# Mutations in a nanobody designed against a PRC-barrel protein

The starting design is a 112-residue nanobody directed at a PRC-barrel domain-containing protein from the Erythrobacter/Porphyrobacter group. All structures and binding effects described here are computed predictions, not measurements.

Target sequence: MKTLKLALLAGALAVTPAAAMAQEVGATIYGNDGNPVGTVSEIDDQVVVIDTGKHKAAVPVSMLYDADAGKSVNATRDQVDTMMDQRVAEANAKRDAALVVGASVVSAGGRDVGKLTEVDLAADRILLESPQGMLQMRKEHFAVNPQGQLAVLYSRDQIASAATGGGAAKTTGGAS

Starting nanobody, numbered sequentially along the chain: EVQLVESGGGLVQAGGSLRLSCVASGITIKGRALAWYRQPPGNERDWVATIFKDSLDYADSVKGRFTVSRDNAKNTLYLQMNSLEPEDTATYYCWDLNLGIWGQGTLVTVSS

In silico complex, binder last:
């Protein structure tokens, strides 16, 4: 880019901005090592989503540049994957530490929903007790809100509705 | 790098409307748990609304006036704010619940 101060004549070739924005779903995005980072899975005039195979990374279009291999970013696939892996691992560790038996569960907005009566992280099985009944849930249904509370990600109405359905099943071995 | 950038804030008279945007980079917003919070001057951040897949939830104070939505193609979360009141004056933030990250905020001022 700095060398594009060669733009002494490049003013006449400024059509490259339009060409630089002509990217399509399925196109390959390359890294600063010349190897593929991934393929475009979503795109608009501001953001390109690159699927590395492991992660979907949204990158501002302004960070793409043209290189011999094609449209490129200033990172390798491994660097993108490592950054994303670390952020996911940190968030998952915080969530998993909060997933303990007896933990109070709130909605995203901090309203009381219930408590955990069983937690098996290895089996991805978590039992939420609410006033309306018991729900079996998974780790991905929870997060830690800004107040540090363990929150269920579905709305209170959806949790209440699902728990009521499960509560009805507890009364007999045959009701449907 | 993962970033959330809010925009669309400004000065508006009571009864007016604004639409806030939160553009995400580094993550895709499709199916994620995302929220709007607001921080009135001199106060703590208060929850406003959450979207997770097709699940929507709102604070009682904004139900019927505010609508949260997302546009996956633009990787953008929206907050449509109608019938604005002076009590809605705050800096508005988007929050990704899965990663625990904030945007930098956009100021909304509702004058009487």
């Amino acid at each position: 880019m700095k060398t594009l101060k060669l733009a002494l004549l490049a003013g006449a070739l400024a059509v490259t901005p339009a060409a630089a924005m002509a990217q399509e779903v399925g196109a390959t995005i390359y890294g600063n090592d010349g190897n593929p980072v991934g393929t475009v899975s979503e795109i608009d005039d501001q953001v390109v989503v690159i699927d590395t195979g492991k992660h979907k990374a949204a990158v501002p279009v302004s960070m793409l540049y043209d290189a011999d291999a094609g449209k490129s970013v200033n990172a390798t696939r491994d660097q993108v994957d490592t950054m994303m892996d670390q952020r996911v691992a940190e968030a998952n560790a915080k969530r998993d530490a909060a997933l303990v038996v007896g933990a109070s569960v709130v909605s995203a907005g901090g309203r009381d929903v219930g408590k955990l009566t069983e937690v098996d992280l290895a089996a991805d099985r978590i039992l939420l007790e609410s006033p309306q009944g018991m729900l079996q849930m998974r780790k991905e249904h929870f997060a830690v809100n800004p107040q540090g509370q363990l929150a269920v990600l579905y709305s209170r109405d959806q949790i209440a509705s699902a728990a009521t359905g499960g509560g009805a099943a507890k009364t007999t071995g045959g009701a449907s | 790098e993962v970033q959330l950038v809010e925009s669309g804030g400004g000065l508006v008279q009571a009864g007016g409307s604004l639409r806030l945007s939160c553009v995400a980079s580094g993550i895709t917003i499709k199916g994620r748990a995302l929220a709007w919070y607001r921080q009135p001057p001199g106060n703590e951040r208060d929850w406003v609304a959450t979207i997770f897949k097709d699940s929507l939830d709102y604070a009682d104070s904004v139900k019927g006036r505010f609508t949260v939505s997302r546009d996956n193609a633009k990787n953008t979360l929206y907050l449509q704010m109608n019938s604005l009141e002076p009590e809605d004056t705050a800096t508005y933030y988007c929050w990704d619940l899965n990663l625990g990250i904030w945007g930098q905020g956009t100021l909304v001022t509702v004058s009487s």

The nanobody's CDR1 meets the target's strands, with G26 hydrogen bonding to target A58, backbone to backbone, and T28 resting on target V49 and K56. CDR2 lies along the target loop L153–S155, and its D57 forms a salt bridge with target R156. In CDR3, L99 leans on helical target residues R87 and V88, while W95 joins framework residues Y37 and W102 around target P146.

Each variant is compared with the baseline, the best design up to that point.

## 1. L99S

L99S makes the nanobody far less likely to bind, by the model. In the baseline, this CDR3 leucine lies against target R87 and V88, whereas the variant has no reliable placement. A small, polar serine probably cannot replace the nonpolar cover that leucine gives this helix.

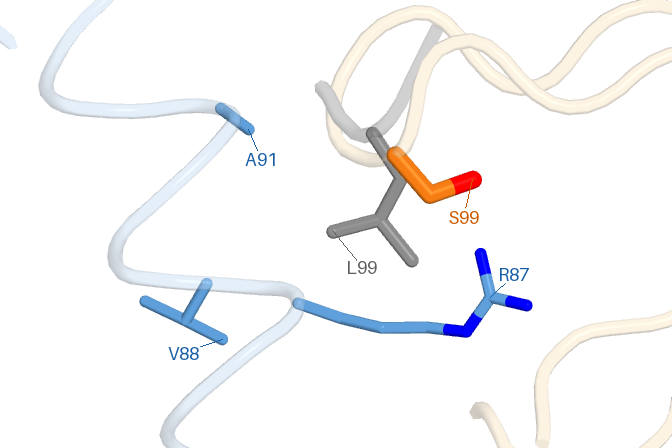
L99S near target R87, V88 and A91, with the variant overlaid on the earlier pose (old side chain gray, new orange, target residues blue). These views use one predicted model apiece and draw its polar contacts as dashes; the discussion ignores those that don't recur across predictions.

## 2. T28V

With T28V, predicted binding becomes more likely. Like threonine, the CDR1 valine rests on target V49 and K56. Exchanging a hydroxyl for a methyl plausibly suits V49 and the hydrocarbon stem of K56. Elsewhere, nanobody S55 gains a further hydrogen bond to target S155, and Y58 a backbone hydrogen bond to target R156. This variant becomes the baseline.

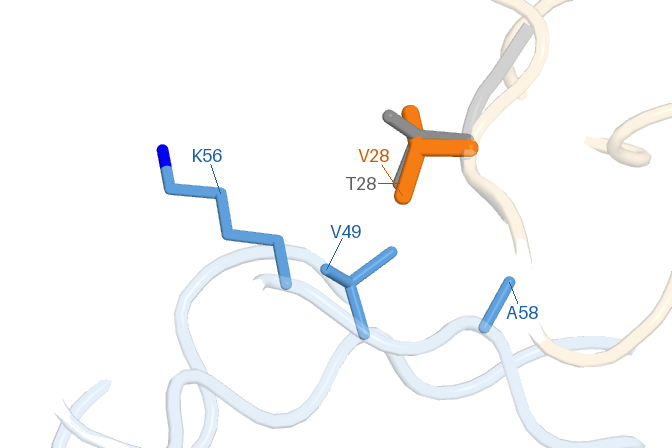
T28V with target V49, K56 and A58.

## 3. N98D

The model rates N98D as much less likely to bind. The CDR3 asparagine only grazes target A91 and L153, yet with aspartate the complex cannot be placed with confidence. Such light contacts explain little, though a negative charge beside nonpolar residues may be costly.

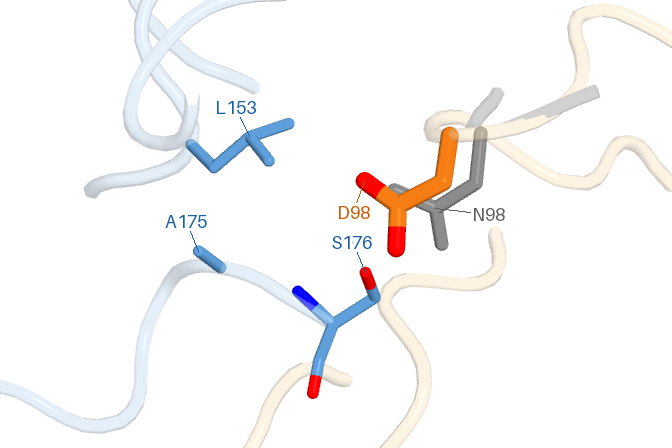
N98D with target L153, A175 and S176.

## 4. S55A

S55A lowers the modelled likelihood of binding. Alanine keeps this CDR2 position against target Y154 but loses serine's hydrogen bonds to target S155 and Q158. The links from nanobody D57 and Y58 to target R156 also disappear, while E1 picks up target M83. The hydroxyl appears to help secure this edge of the interface.

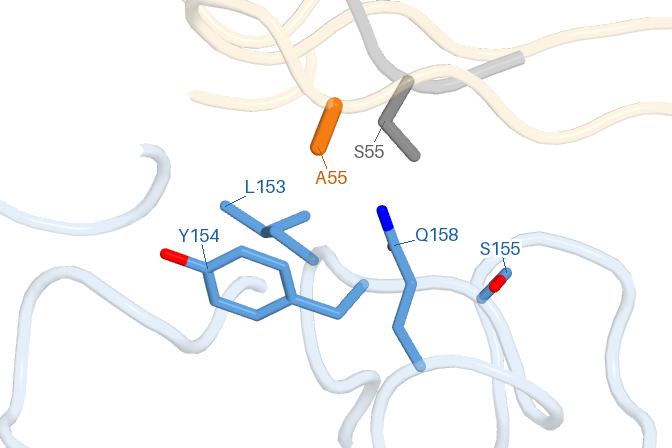
S55A with target L153, Y154, S155 and Q158.

## 5. V28N and F52D

Together, V28N and F52D leave the nanobody far less likely to bind in the model, with no dependable pose. V28 in CDR1 had covered target V49 and K56, and F52 in CDR2 had covered target L153 and Y154. Both mutations put polar groups against largely nonpolar surfaces, but this variant cannot separate their effects.

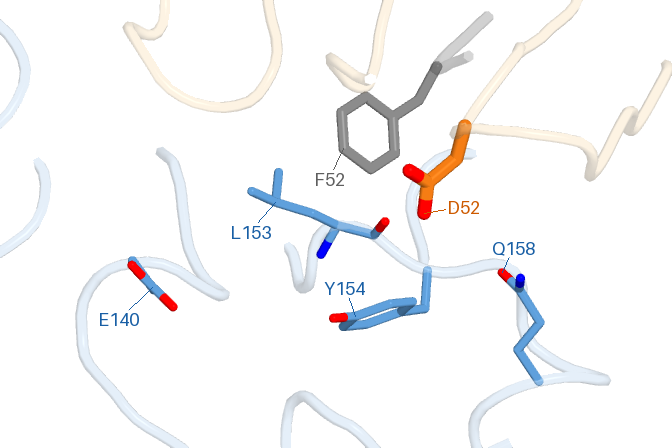
F52D with target E140, L153, Y154 and Q158.

## 6. Y58L

Predicted binding is much less likely after Y58L. The CDR2 tyrosine forms a backbone hydrogen bond with target R156, whereas leucine holds no lasting contact. The pose moves, costing the D57 salt bridge to target R156 and a hydrogen bond from S55 to target S155. Since Y58's bond involves backbone, the side chain may act indirectly by supporting CDR2.

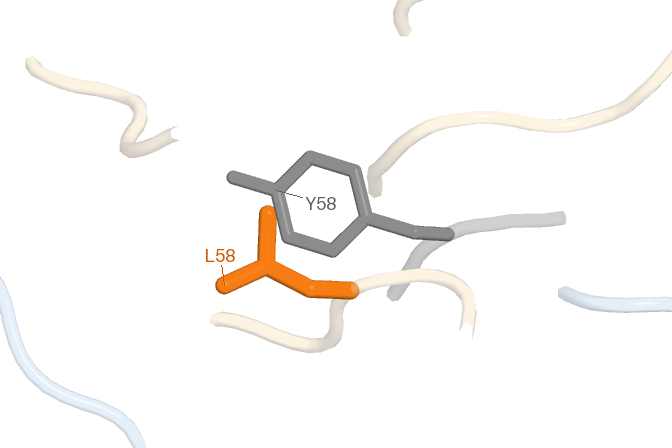
Y58L, with no target residue near enough to be drawn.

## 7. F52V

F52V sharply reduces the chance of binding, by the model. The phenylalanine ring spans target L153 and Y154, and with valine no trustworthy pose emerges. Valine is also nonpolar, which suggests that this site needs the ring's reach or flat face as well.

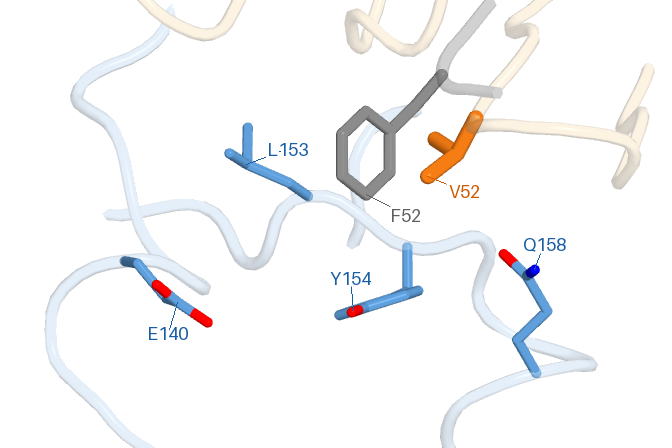
F52V with target E140, L153, Y154 and Q158.

## 8. L97S and N98Y

The CDR3 pair L97S and N98Y is more likely to bind, according to the model. At 97, leucine's contact with target L153 gives way to light touches on target A143, V144 and L153. At 98, tyrosine settles against target A91 and N92 and hydrogen bonds to N92, engaging a helix that asparagine only brushed.

The gain comes despite losing the D57 and Y58 links to target R156 and the extra bond from S55 to target S155. Tyrosine is a plausible contributor, but neither mutation is isolated here. Both enter the baseline.

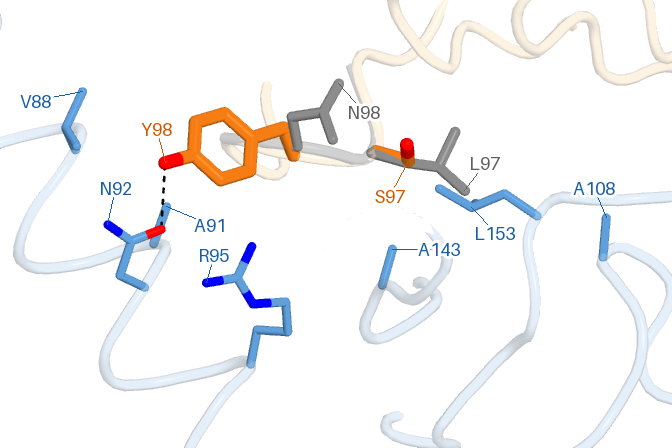
L97S and N98Y with target residues including A91, N92, A143 and L153.

## 9. A33G

A33G raises the computed likelihood of binding. The CDR1 alanine sits against target L153, which glycine hardly reaches. The contacts do not explain the gain, although removing the methyl might let neighboring residues settle closer. The mutation is carried forward.

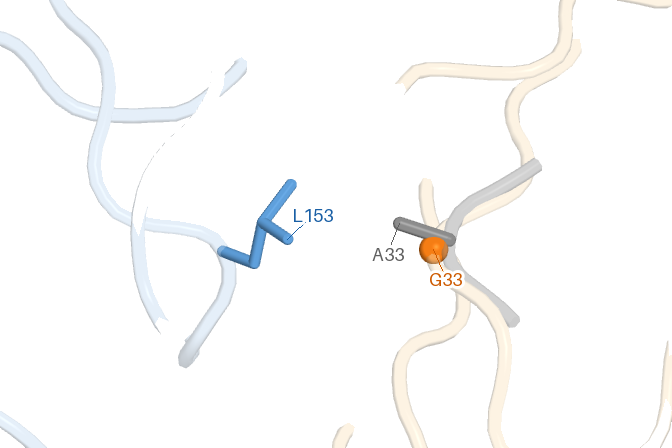
A33G with target L153.

## 10. F52T

By the model, F52T is far less likely to bind. In this baseline, the CDR2 ring contacts target H141 as well as L153 and Y154, and threonine leaves the placement uncertain. As with valine, a short, branched side chain probably cannot fill the ring's space.

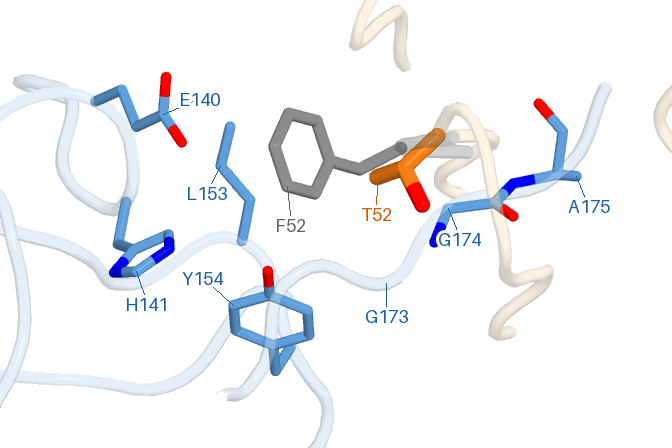
F52T with target residues including E140, H141, L153 and Y154.

## 11. G26I

G26I brings a large fall in the predicted chance of binding. Glycine's backbone hydrogen bond to target A58 is lost, and isoleucine only skims target A58 and M84. Nanobody V2 leaves target R87, and Y98 loses its contact with target A91 and its hydrogen bond to N92, though S97 moves against target L153. The added bulk may keep CDR1 from approaching the target strand.

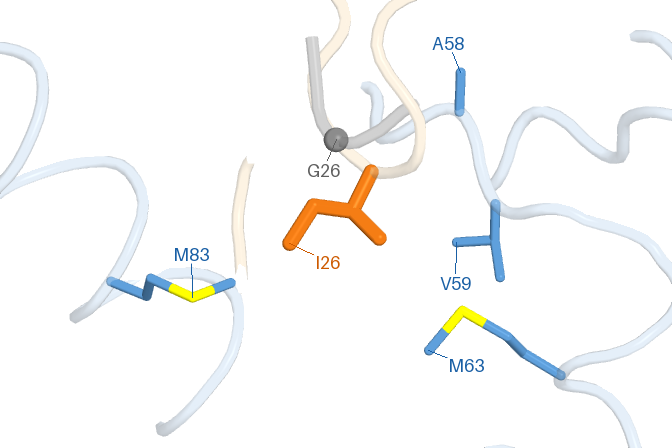
G26I with target A58, V59, M63 and M83.

## 12. Y98P

With Y98P, the model finds binding less likely. Proline makes only a glancing contact with target A91, giving up tyrosine's fit against A91 and N92 and its hydrogen bond. This supports a role for the tyrosine, although proline may also reshape CDR3.

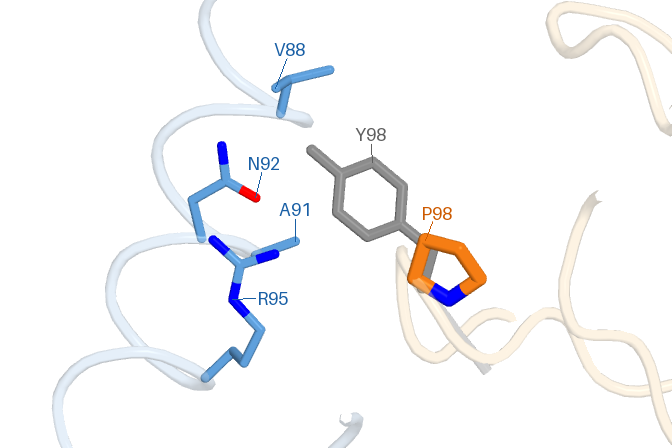
Y98P with target V88, A91, N92 and R95.

## 13. D57L

D57L leaves the nanobody about as likely to bind, by the model. The CDR2 aspartate, already without its salt bridge, rests on target S155, and leucine reaches both Y154 and S155. Meanwhile, S55 loses its hydrogen bond to the target S155 backbone, and Y98 fits less closely against target N92. These changes may cancel, and the baseline keeps D57.

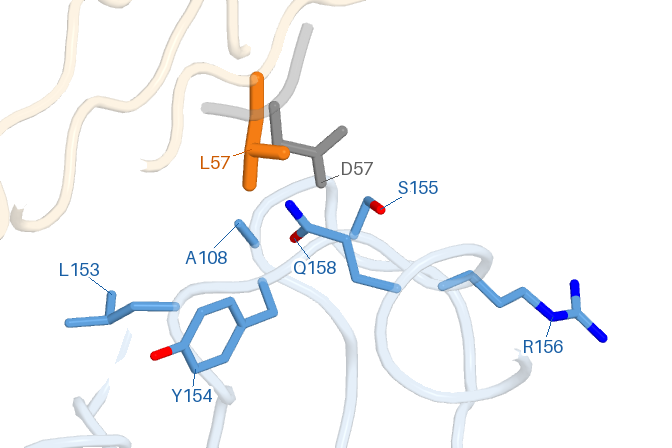
D57L with target residues including Y154, S155, R156 and Q158.

## 14. S55G and Y98H

Combining S55G with Y98H makes predicted binding far less likely, and no convincing pose remains. Glycine lacks the hydroxyl with which S55 can bond to target S155 and Q158, and histidine is shorter than the tyrosine that reaches target N92. Weakening CDR2 and CDR3 together may be too much, but each mutation's share is unknown.

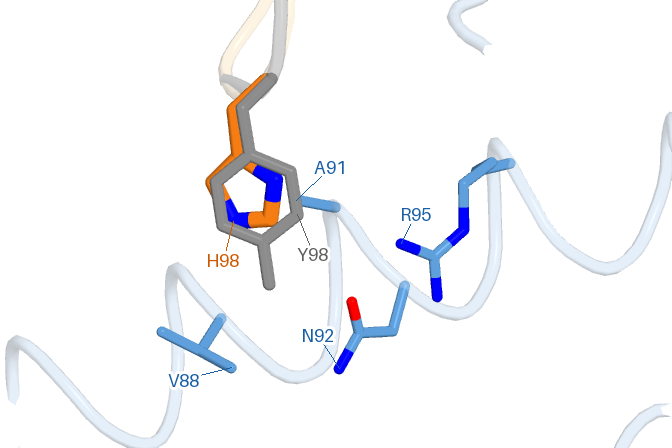
Y98H near target V88, A91, N92 and R95, with the variant overlaid on the earlier pose.

## 15. S97Y

The modelled likelihood of binding is essentially unchanged by S97Y. Tyrosine lies against target A143 and L153, which the CDR3 serine only brushes. Extra contact here seems to bring no net benefit, and S97 stays.

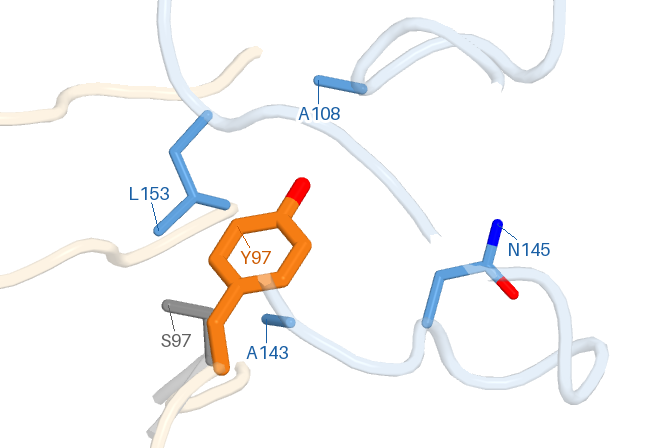
S97Y with target A108, A143, N145 and L153.

## The best design

The best design is variant 9, which carries T28V, A33G, L97S and N98Y. By the model, it is far more likely to bind than the starting nanobody, and its interface is predicted with confidence.

Final sequence: EVQLVESGGGLVQAGGSLRLSCVASGIVIKGRGLAWYRQPPGNERDWVATIFKDSLDYADSVKGRFTVSRDNAKNTLYLQMNSLEPEDTATYYCWDSYLGIWGQGTLVTVSS

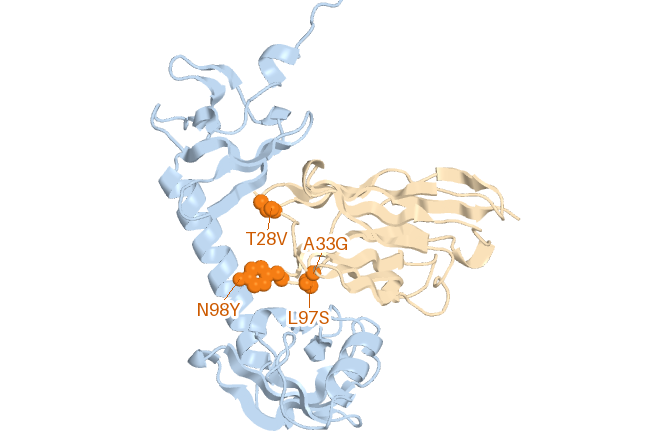
The whole final complex, with the target pale blue, the nanobody pale orange and side chains that differ from the start as orange spheres.

## What the predictions favor

In CDR2, the predictions favor an aromatic ring at 52 over target H141, L153 and Y154, a serine at 55 to bond with target S155 and Q158, and tyrosine over leucine at 58. In CDR3, they favor tyrosine at 98 and leucine at 99 against the target helix spanning R87 to N92. In CDR1, they favor glycine at 26 beside target A58, nonpolar valine at 28 on target V49 and K56, and glycine over alanine at 33.

Nanobody Y37, W95 and W102 around target P146, W47 on target A108 and G109, and the K53 salt bridge to target E140 also form part of the final interface, but remain untested. Positions 57 and 97 appear more tolerant, and the salt bridge to target R156 seems dispensable.

The changes to avoid, by the model, are bulk at 26, short side chains at 52, loss of the hydroxyl at 55, aspartate or proline at 98, and a small polar residue at 99.